A lysine stands out in this site on a cupin domain-containing protein from Haloferax: it lies in a loop between a tryptophan and a pair of histidines, on a surface otherwise rich in acidic residues and glycines. The binder is a nanobody (VHH), and both chains are numbered sequentially, not by an antibody scheme. All structures and changes in binding described here are computed, and none has been measured.

Target sequence: MSYTKANYREVDELGGGLHFMRDVLETERLGFTVLECDPNWTGKAHDHAEEDHEEVYFLVSGDATLVVEGEKIPLETGDAVRVSPEDTRQFRNGDTESFVVVAGSP

Starting nanobody sequence: QVQLVESGGGLVQPGGSLRLSCVDSRSISPYTILNWYRQAPGKERELVAALHDEDNIKYADSVKGRFTISRDNAKNTVYLQMRDLKPEDTAVYYCNLYDLRSYRPSPWGQGTQVTVSS

A model of the two together, with the target as the first chain:
């Protein structure tokens, strides 16, 4: 039996809220990121076409918008959005704190 | 092998200025987020500034209006210009680079000590 446990608060934040857990969890086939967003936090627009990563954004709490190829997708608590690797996405937080999980594979 | 080298720290009086530099052996990509952190004795490392791109810069509240993050792509160098320094800014300062596509930050460097005292 093999497992690895970590708390996201043990991971140094990057980019003002991103906690990349892949290394601390030692995952081989999954990306797993916790994002604690301050009000009005905006992520960098990007894609994963070269890495061929499918991602799901899950809004645990708060209010936000995920922009996918220019389309603004409003998110409320409990919403999940799958994003294809080739599509450009940008996360835009609302005016309150939000908590987000982003999972990706491979 | 990736190696970050911070420099520019030192001893300065309150109200003084310093400019920190961070040199990375890698090329900076369009997806790289450029970060400065600091860690005071007995405290956790905290984000000071993050440069996502020229229109998307975040600063810690405690340094807003006093610190400026910037980059020189030709030299693969990230700067932190610090002005109006206060004793509470005393810490070891670290830079870190993150490429959004890799899910991995750069390894930490040794940092550069900034000490603000009269």
């Amino acid at each position: 039996m093999s497992y690895t446990k970590a708390n996201y608060r043990e991971v140094d934040e990057l980019g003002g809220g991103l906690h990349f857990m892949r290394d601390v969890l030692e995952t081989e086939r999954l990306g797993f990121t916790v994002l604690e967003c301050d009000p009005n936090w905006t992520g960098k627009a990007h894609d994963h076409a070269e890495e061929d990563h499918e991602e799901v954004y899950f809004l645990v709490s708060g209010d936000a918008t995920l922009v996918v190829e220019g389309e603004k997708i409003p998110l409320e608590t409990g919403d999940a959005v799958r994003v294809s690797p080739e599509d450009t996405r940008q996360f835009r937080n609302g005016d309150t704190e939000s908590f987000v999980v982003v999972a990706g594979s491979p | 092998q990736v190696q970050l080298v911070e420099s520019g720290g030192g001893l300065v009086q309150p109200g003084g200025s310093l400019r920190l530099s961070c040199v990375d052996s890698r090329s900076i990509s369009p997806y790289t987020i450029l970060n400065w952190y600091r860690q005071a004795p007995g405290k956790e490392r905290e984000l000071v500034a993050a440069l996502h791109d020229e229109d998307n810069i975040k600063y810690a509240d405690s340094v807003k209006g006093r610190f400026t993050i910037s980059r020189d792509n030709a030299k693969n160098t990230v700067y932190l210009q610090m002005r109006d320094l206060k004793p509470e800014d005393t810490a070891v300062y670290y830079c870190n680079l993150y490429d959004l596509r890799s899910y991995r930050p750069s390894p930490w460097g040794q940092g550069t000590q900034v000490t603000v005292s009269s």

The lysine is target K44, in the loop running from W41 to H48. The site also includes a loop from D12 to G16, strand residues L18 and F20, helical residues R22 and D23, and the acidic pair E50 and E51. Each variant carries one mutation in the nanobody and is compared with the parent, meaning the best design up to that point.

The predicted affinity class for Y31->E is compromised. In the parent, this CDR1 tyrosine rests against target H46. The glutamate variant yields no reliable model of the complex, so its contacts are unknown. Losing the ring and placing a negative charge near target D47 are both plausible costs.

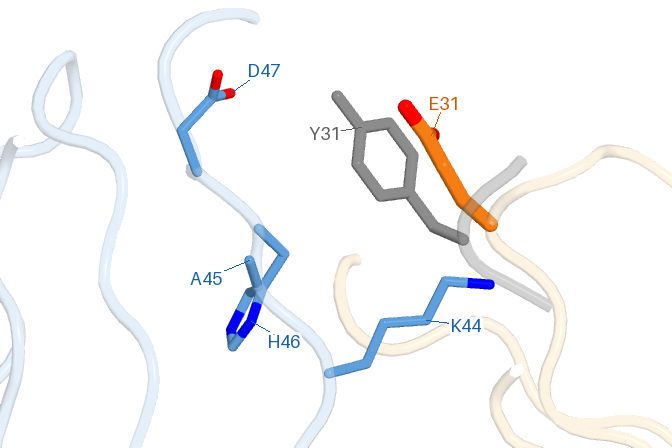
Y31->E beside target K44, A45, H46 and D47, with the old side chain in gray, the new one in orange and target residues in blue. These views use one predicted model apiece and draw its polar contacts as dashes; the text follows the consensus of the predictions, so the two can differ.

Next to the parent, the P30->A variant is predicted to bind about equally well. This CDR1 position hydrogen-bonds to target K44 through its backbone, and alanine keeps that bond, while binder I33 gains a contact with target G15. The proline ring appears dispensable, but the mutation is not carried forward.

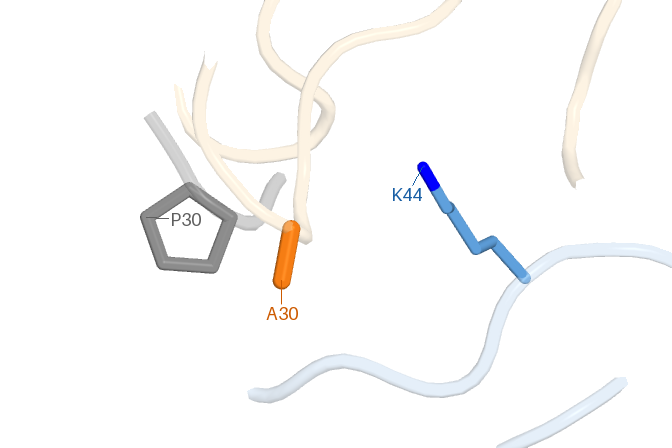
P30->A and target K44.

Y103->H seems, in the model, to leave affinity intact. The CDR3 tyrosine lies against target F20, H48 and H53 and hydrogen-bonds to E55, whereas the shorter histidine retains only H48. The contacts do not explain why these losses cost so little. The parent keeps its tyrosine.

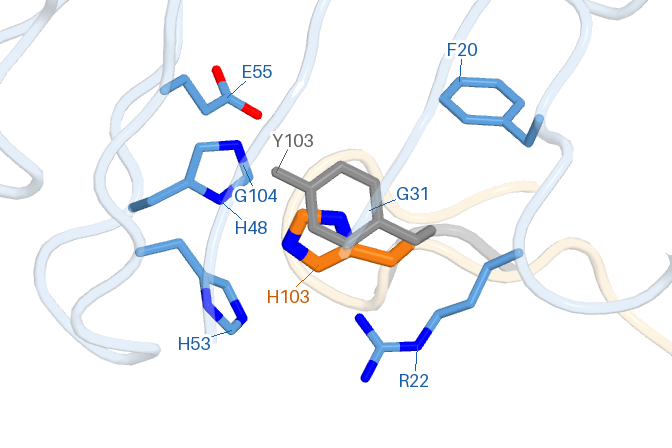
Y103->H among target F20, R22, H48, H53 and E55.

With L100->V in place, the target is predicted to be engaged better than by the parent. Both side chains at this CDR3 position touch target K44 and H46, so the differences lie elsewhere. Binder D53 gains a salt bridge to target K44, binder I33 meets target G15, and binder R101 gains contact with target H46 while losing its salt bridge to E50. The shorter valine may let the surrounding loops settle more favorably. This variant becomes the parent.

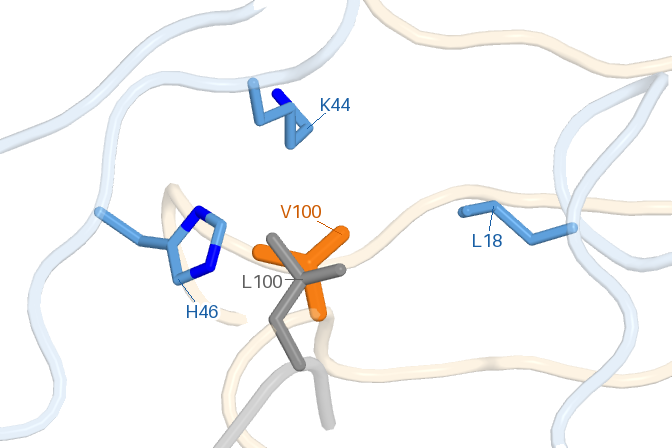
L100->V with target L18, K44 and H46.

The mutant R101->G is classified by prediction as affinity-reducing. The CDR3 arginine lies against target H46, and glycine offers only a backbone hydrogen bond to target H48. Binder Y31 picks up packing and a hydrogen bond with target D47, apparently too little to replace a long, positive side chain beside an acidic patch. Arginine stays.

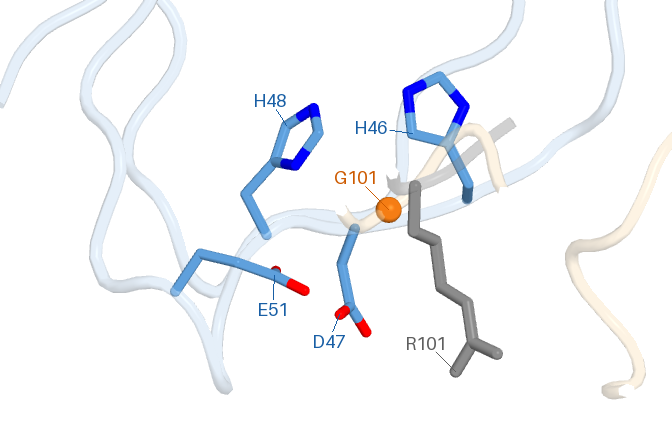
R101->G near target H46, D47, H48 and E51.

For R104->Y, the computed affinity class is essentially unaltered. This CDR3 arginine forms a salt bridge with target D23 but also sits close to the like charge of target R22. Tyrosine gives up D23 and instead leans on R22 and hydrogen-bonds to it. The lost attraction may be balanced by the new contact and the relief of repulsion. The parent is unchanged.

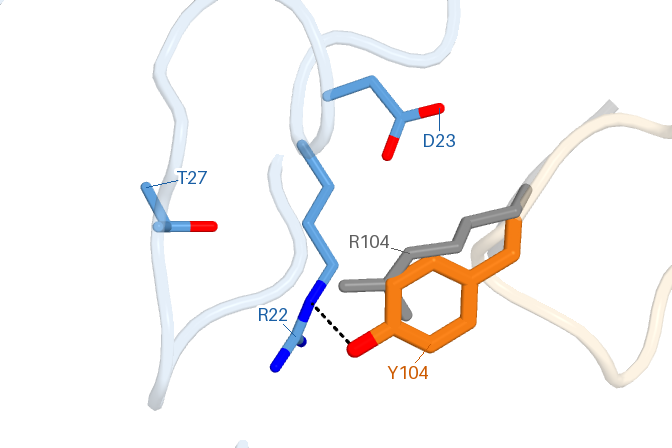
R104->Y beside target R22, D23 and T27.

The R101->K variant is expected to bind the target about as well as the parent does. Lysine keeps the contact with target H46, adds one with E51 and forms salt bridges with D47 and E50. The added pairings bring no clear gain, perhaps because exposed charges are already well solvated. Set beside the glycine result, this suggests that either long, basic side chain serves. Arginine is retained.

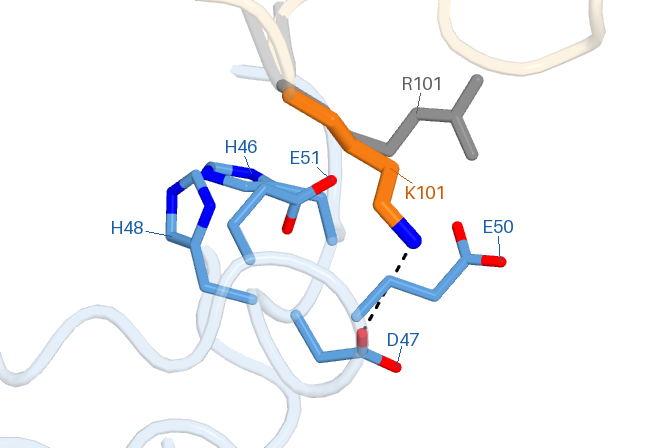
R101->K with target H46, D47, H48, E50 and E51.

R101->P appears to diminish predicted affinity sharply. Arginine's contact with target H46 has no known replacement, because the complex cannot be modelled with confidence. Like glycine, proline removes the charge and reach. It also restricts the backbone and lacks an amide hydrogen, which may distort CDR3 and account for the larger loss. It is discarded.

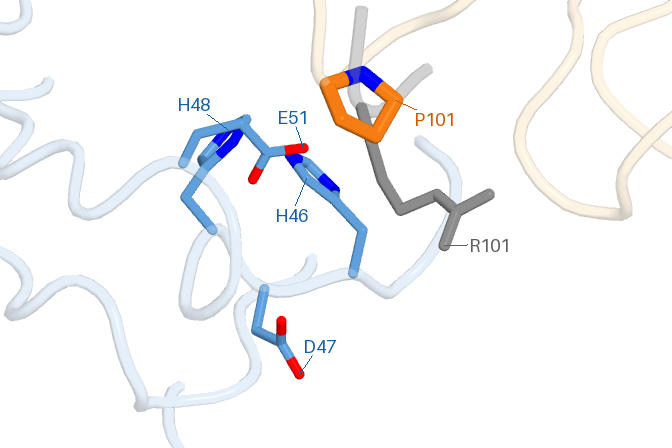
R101->P near target H46, D47, H48 and E51.

With T32->L in place, the modelled nanobody engages the target about as well as the parent. Threonine at this CDR1 position only grazes target K44, and leucine does the same. Extra hydrophobic bulk seems to find nothing to bury against, and the mutation is not adopted.

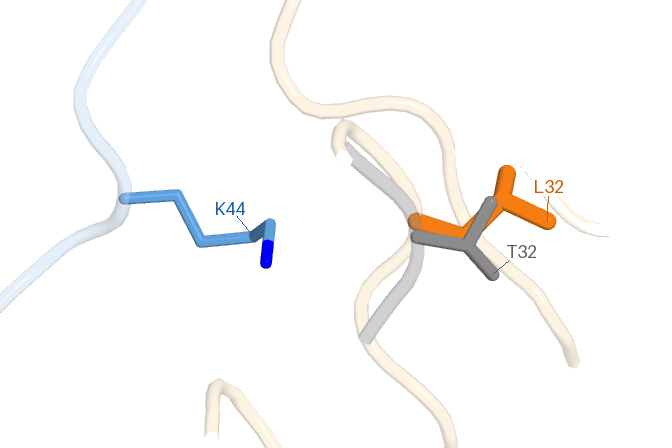
T32->L and target K44.

The prediction classes V100->H as strongly affinity-reducing. Valine sits against target K44 and H46, while the histidine variant has no dependable docked structure. A larger, polar ring probably fits poorly in a space that accepts the aliphatic valine and leucine. Valine remains.

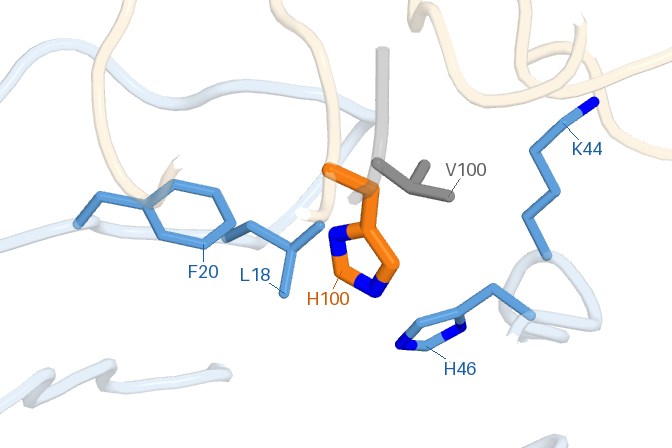
V100->H among target L18, F20, K44 and H46.

The expected affinity class for N35->Y is compromised. The CDR1 asparagine hydrogen-bonds to the backbone of target G15. Tyrosine keeps such a bond and adds packing on target L14 and G15, and CDR3 gains contacts with target L18, F20 and E50. However, binder Y37 loses its hydrogen bond to the target E13 backbone, binder R45 loses its salt bridge to target D12, and binder I33 leaves target G15. The bulky ring may push this target loop off the framework, at a cost the new contacts do not repay. Asparagine is kept.

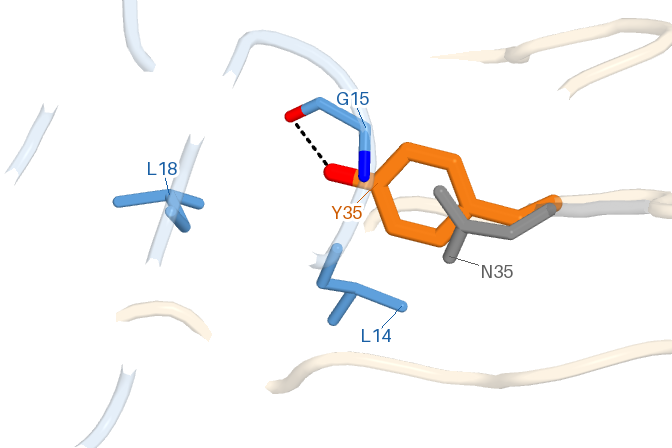
N35->Y against target L14, G15 and L18.

Compared with the parent, the I33->V variant binds equally well in the prediction. The CDR1 isoleucine touches target G15 and K44, and valine, one carbon smaller, keeps only K44. Binder Y98 gains contacts with target G15 and L18, and binder N96 with target L14, which may make up the difference. Isoleucine stays in the parent.

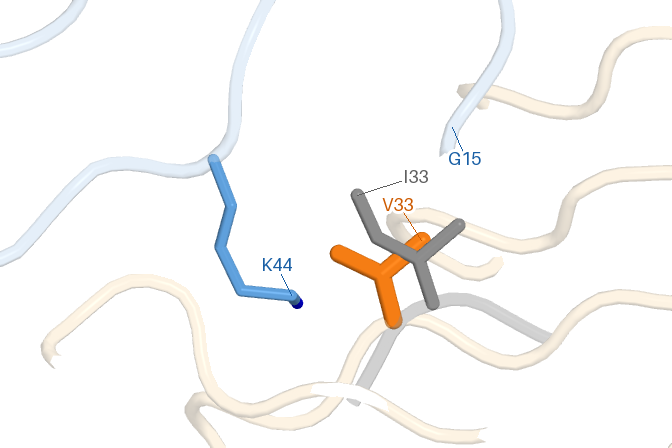
I33->V with target G15 and K44.

I33->Q is predicted to diminish affinity. Glutamine loses target G15 and scarcely reaches K44. Binder N35, L47 and A50 also lose contacts with target E13 or G15, and the charge of binder R71 comes close to target K44. New packing on target T42 and H48 does not compensate. A flexible, polar side chain seems to support this part of the interface less well than isoleucine or valine, and it is rejected.

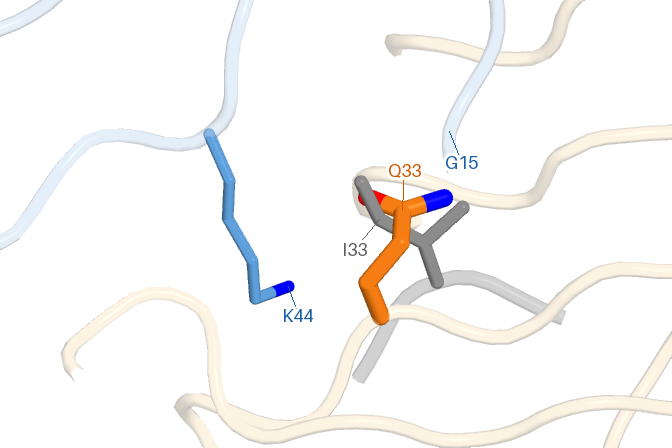
I33->Q with target G15 and K44.

With Y31->P in place, predicted engagement of the target is worse than the parent's. The ring that rests on target H46 is gone and, as with glutamate, no trustworthy pose emerges. Two very different replacements thus both lose ground, suggesting that tyrosine contributes through its packing or by shaping CDR1. It is retained.

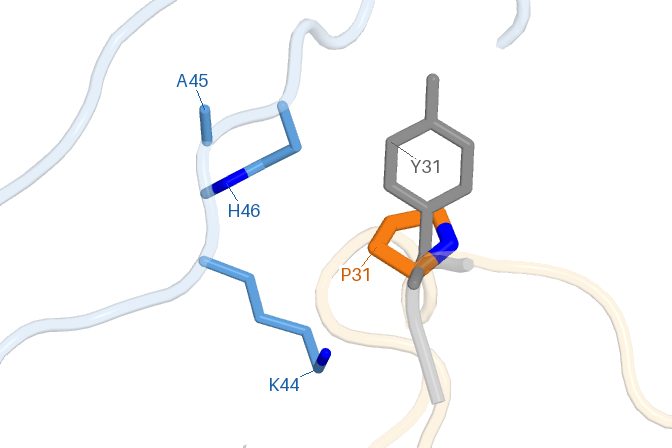
Y31->P beside target K44, A45 and H46.

The mutant T32->D falls in the affinity-enhancing class, as computed. Aspartate, like threonine, makes only glancing contact with target K44, while binder R101 recovers its salt bridge to target E50. The local contacts do not explain the gain. Since neutral leucine made no difference here, longer-range attraction between the carboxylate and the lysine is one possibility. This variant becomes the parent.

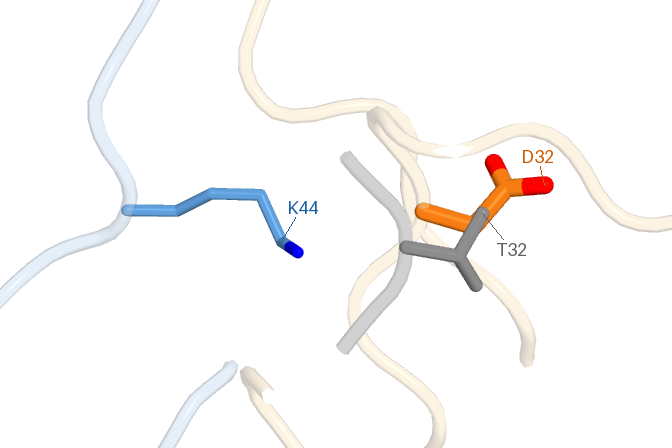
T32->D and target K44.

The predicted affinity class for H52->L is greatly improved. The CDR2 histidine touches target G15 and W41 and hydrogen-bonds to the G15 backbone. Leucine gives up that bond and W41, instead lying against G15, G43 and K44, and it preserves the backbone hydrogen bond to K44. Binder N56 and K58 gain hydrogen bonds to the backbone of target G43 and T42, respectively. Binder R101 shifts from target H46 to H48, binder Y31 also leaves H46, and binder K58 loses its salt bridge to target D38. A nonpolar side chain probably suits the exposed glycine backbones and the lysine's aliphatic stem, allowing CDR2 to align closely with the target loop. The mutation is carried forward.

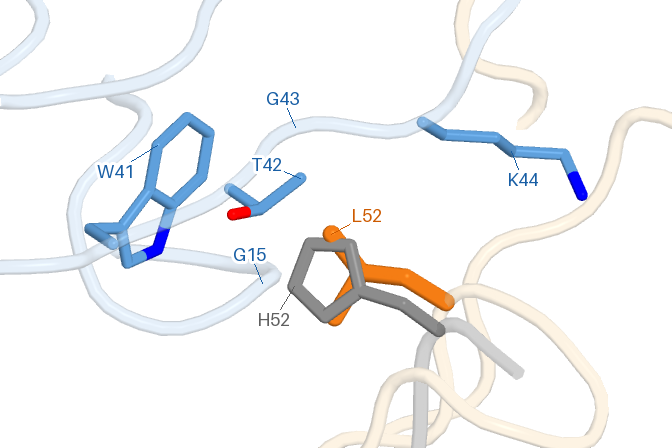
H52->L among target G15, W41, T42, G43 and K44.

Relative to this parent, the V100->F variant is expected to bind worse. Phenylalanine keeps target H46 and reaches the hydrophobic L18 and F20, but loses valine's contact with K44. Together with the histidine and leucine results, this suggests that a compact fit beside K44 matters more than added hydrophobic surface. Valine is kept.

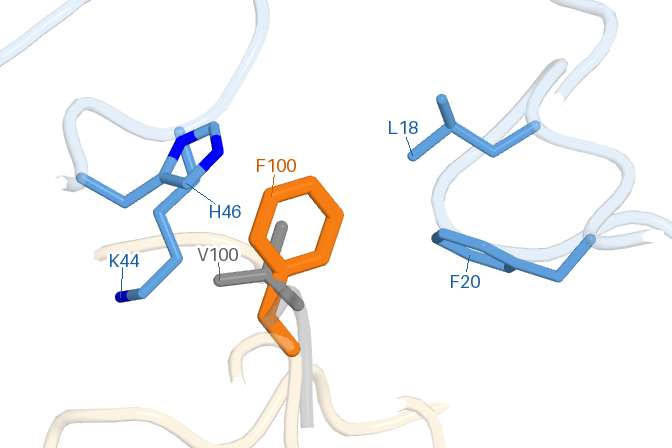
V100->F among target L18, F20, K44 and H46.

I33->L seems to diminish computed affinity severely. In the current parent, isoleucine rests on target L14, and leucine contacts K44 instead. Binder L52 loses its packing on target K44, and binder N56 and K58 lose their hydrogen bonds to the backbone of target G43 and T42. Leucine is an isomer of isoleucine, so shape is the likely cause. Isoleucine and the previously tolerated valine branch at the beta carbon, whereas leucine and glutamine do not. The parent stands.

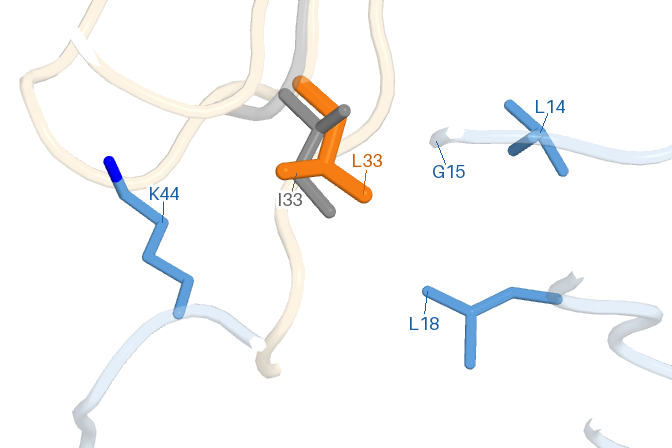
I33->L with target L14, G15, L18 and K44.

With R101->G introduced into the current parent, the target is again predicted to be engaged less well. Arginine now lies against target H48 and E51 and forms salt bridges with E50 and E51. Glycine replaces these with a backbone hydrogen bond to target H53, and binder L52 and V100 both lose their packing on target K44. The long, basic side chain therefore appears useful in both backgrounds, and it stays.

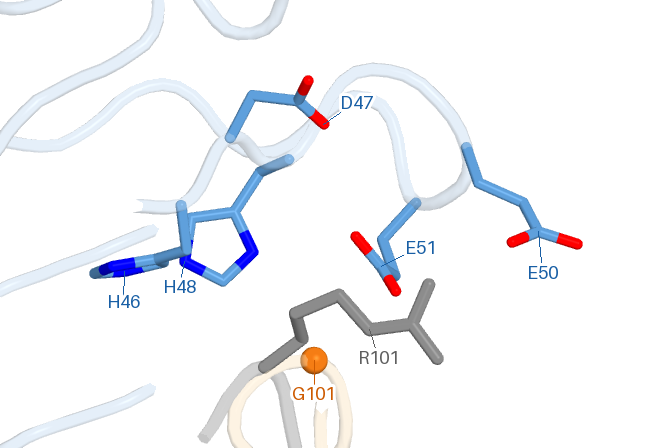
R101->G near target H46, D47, H48, E50 and E51.

The best design overall carries L100->V, T32->D and H52->L. It is predicted to bind far better than the starting nanobody, and its interface is modelled with confidence.

Final nanobody sequence: QVQLVESGGGLVQPGGSLRLSCVDSRSISPYDILNWYRQAPGKERELVAALLDEDNIKYADSVKGRFTISRDNAKNTVYLQMRDLKPEDTAVYYCNLYDVRSYRPSPWGQGTQVTVSS

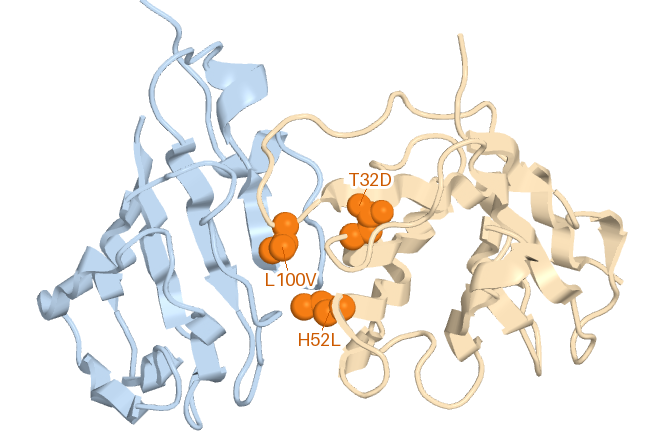
The final complex, with the target in pale blue, the binder in pale orange and the side chains that differ from the start as orange spheres.

The predictions favor a binder that fits closely around target K44 and its loop. Leucine at binder position 52 and a compact valine at 100 pack against the lysine, binder D53 pairs with its charge, and aspartate at 32 helps from the periphery. Binder N56 and K58 hold the backbone of target T42 and G43. Along target D12 to G15, the models favor a beta-branched hydrophobic residue at binder position 33 and asparagine over tyrosine at 35, with the framework contacts of Y37 and R45 preserved. The acidic patch around target E50 and E51 calls for a long, basic side chain at binder position 101. Tyrosine is preferred at 31, although it no longer packs on target H46 in the final model, while positions 30, 103 and 104 each tolerate the replacement tried.

The predictions disfavor rings at binder positions 35 and 100, leucine or glutamine at 33, glycine or proline at 101, and glutamate or proline at 31. New contacts tend not to pay when they come at the expense of the hold on either target loop.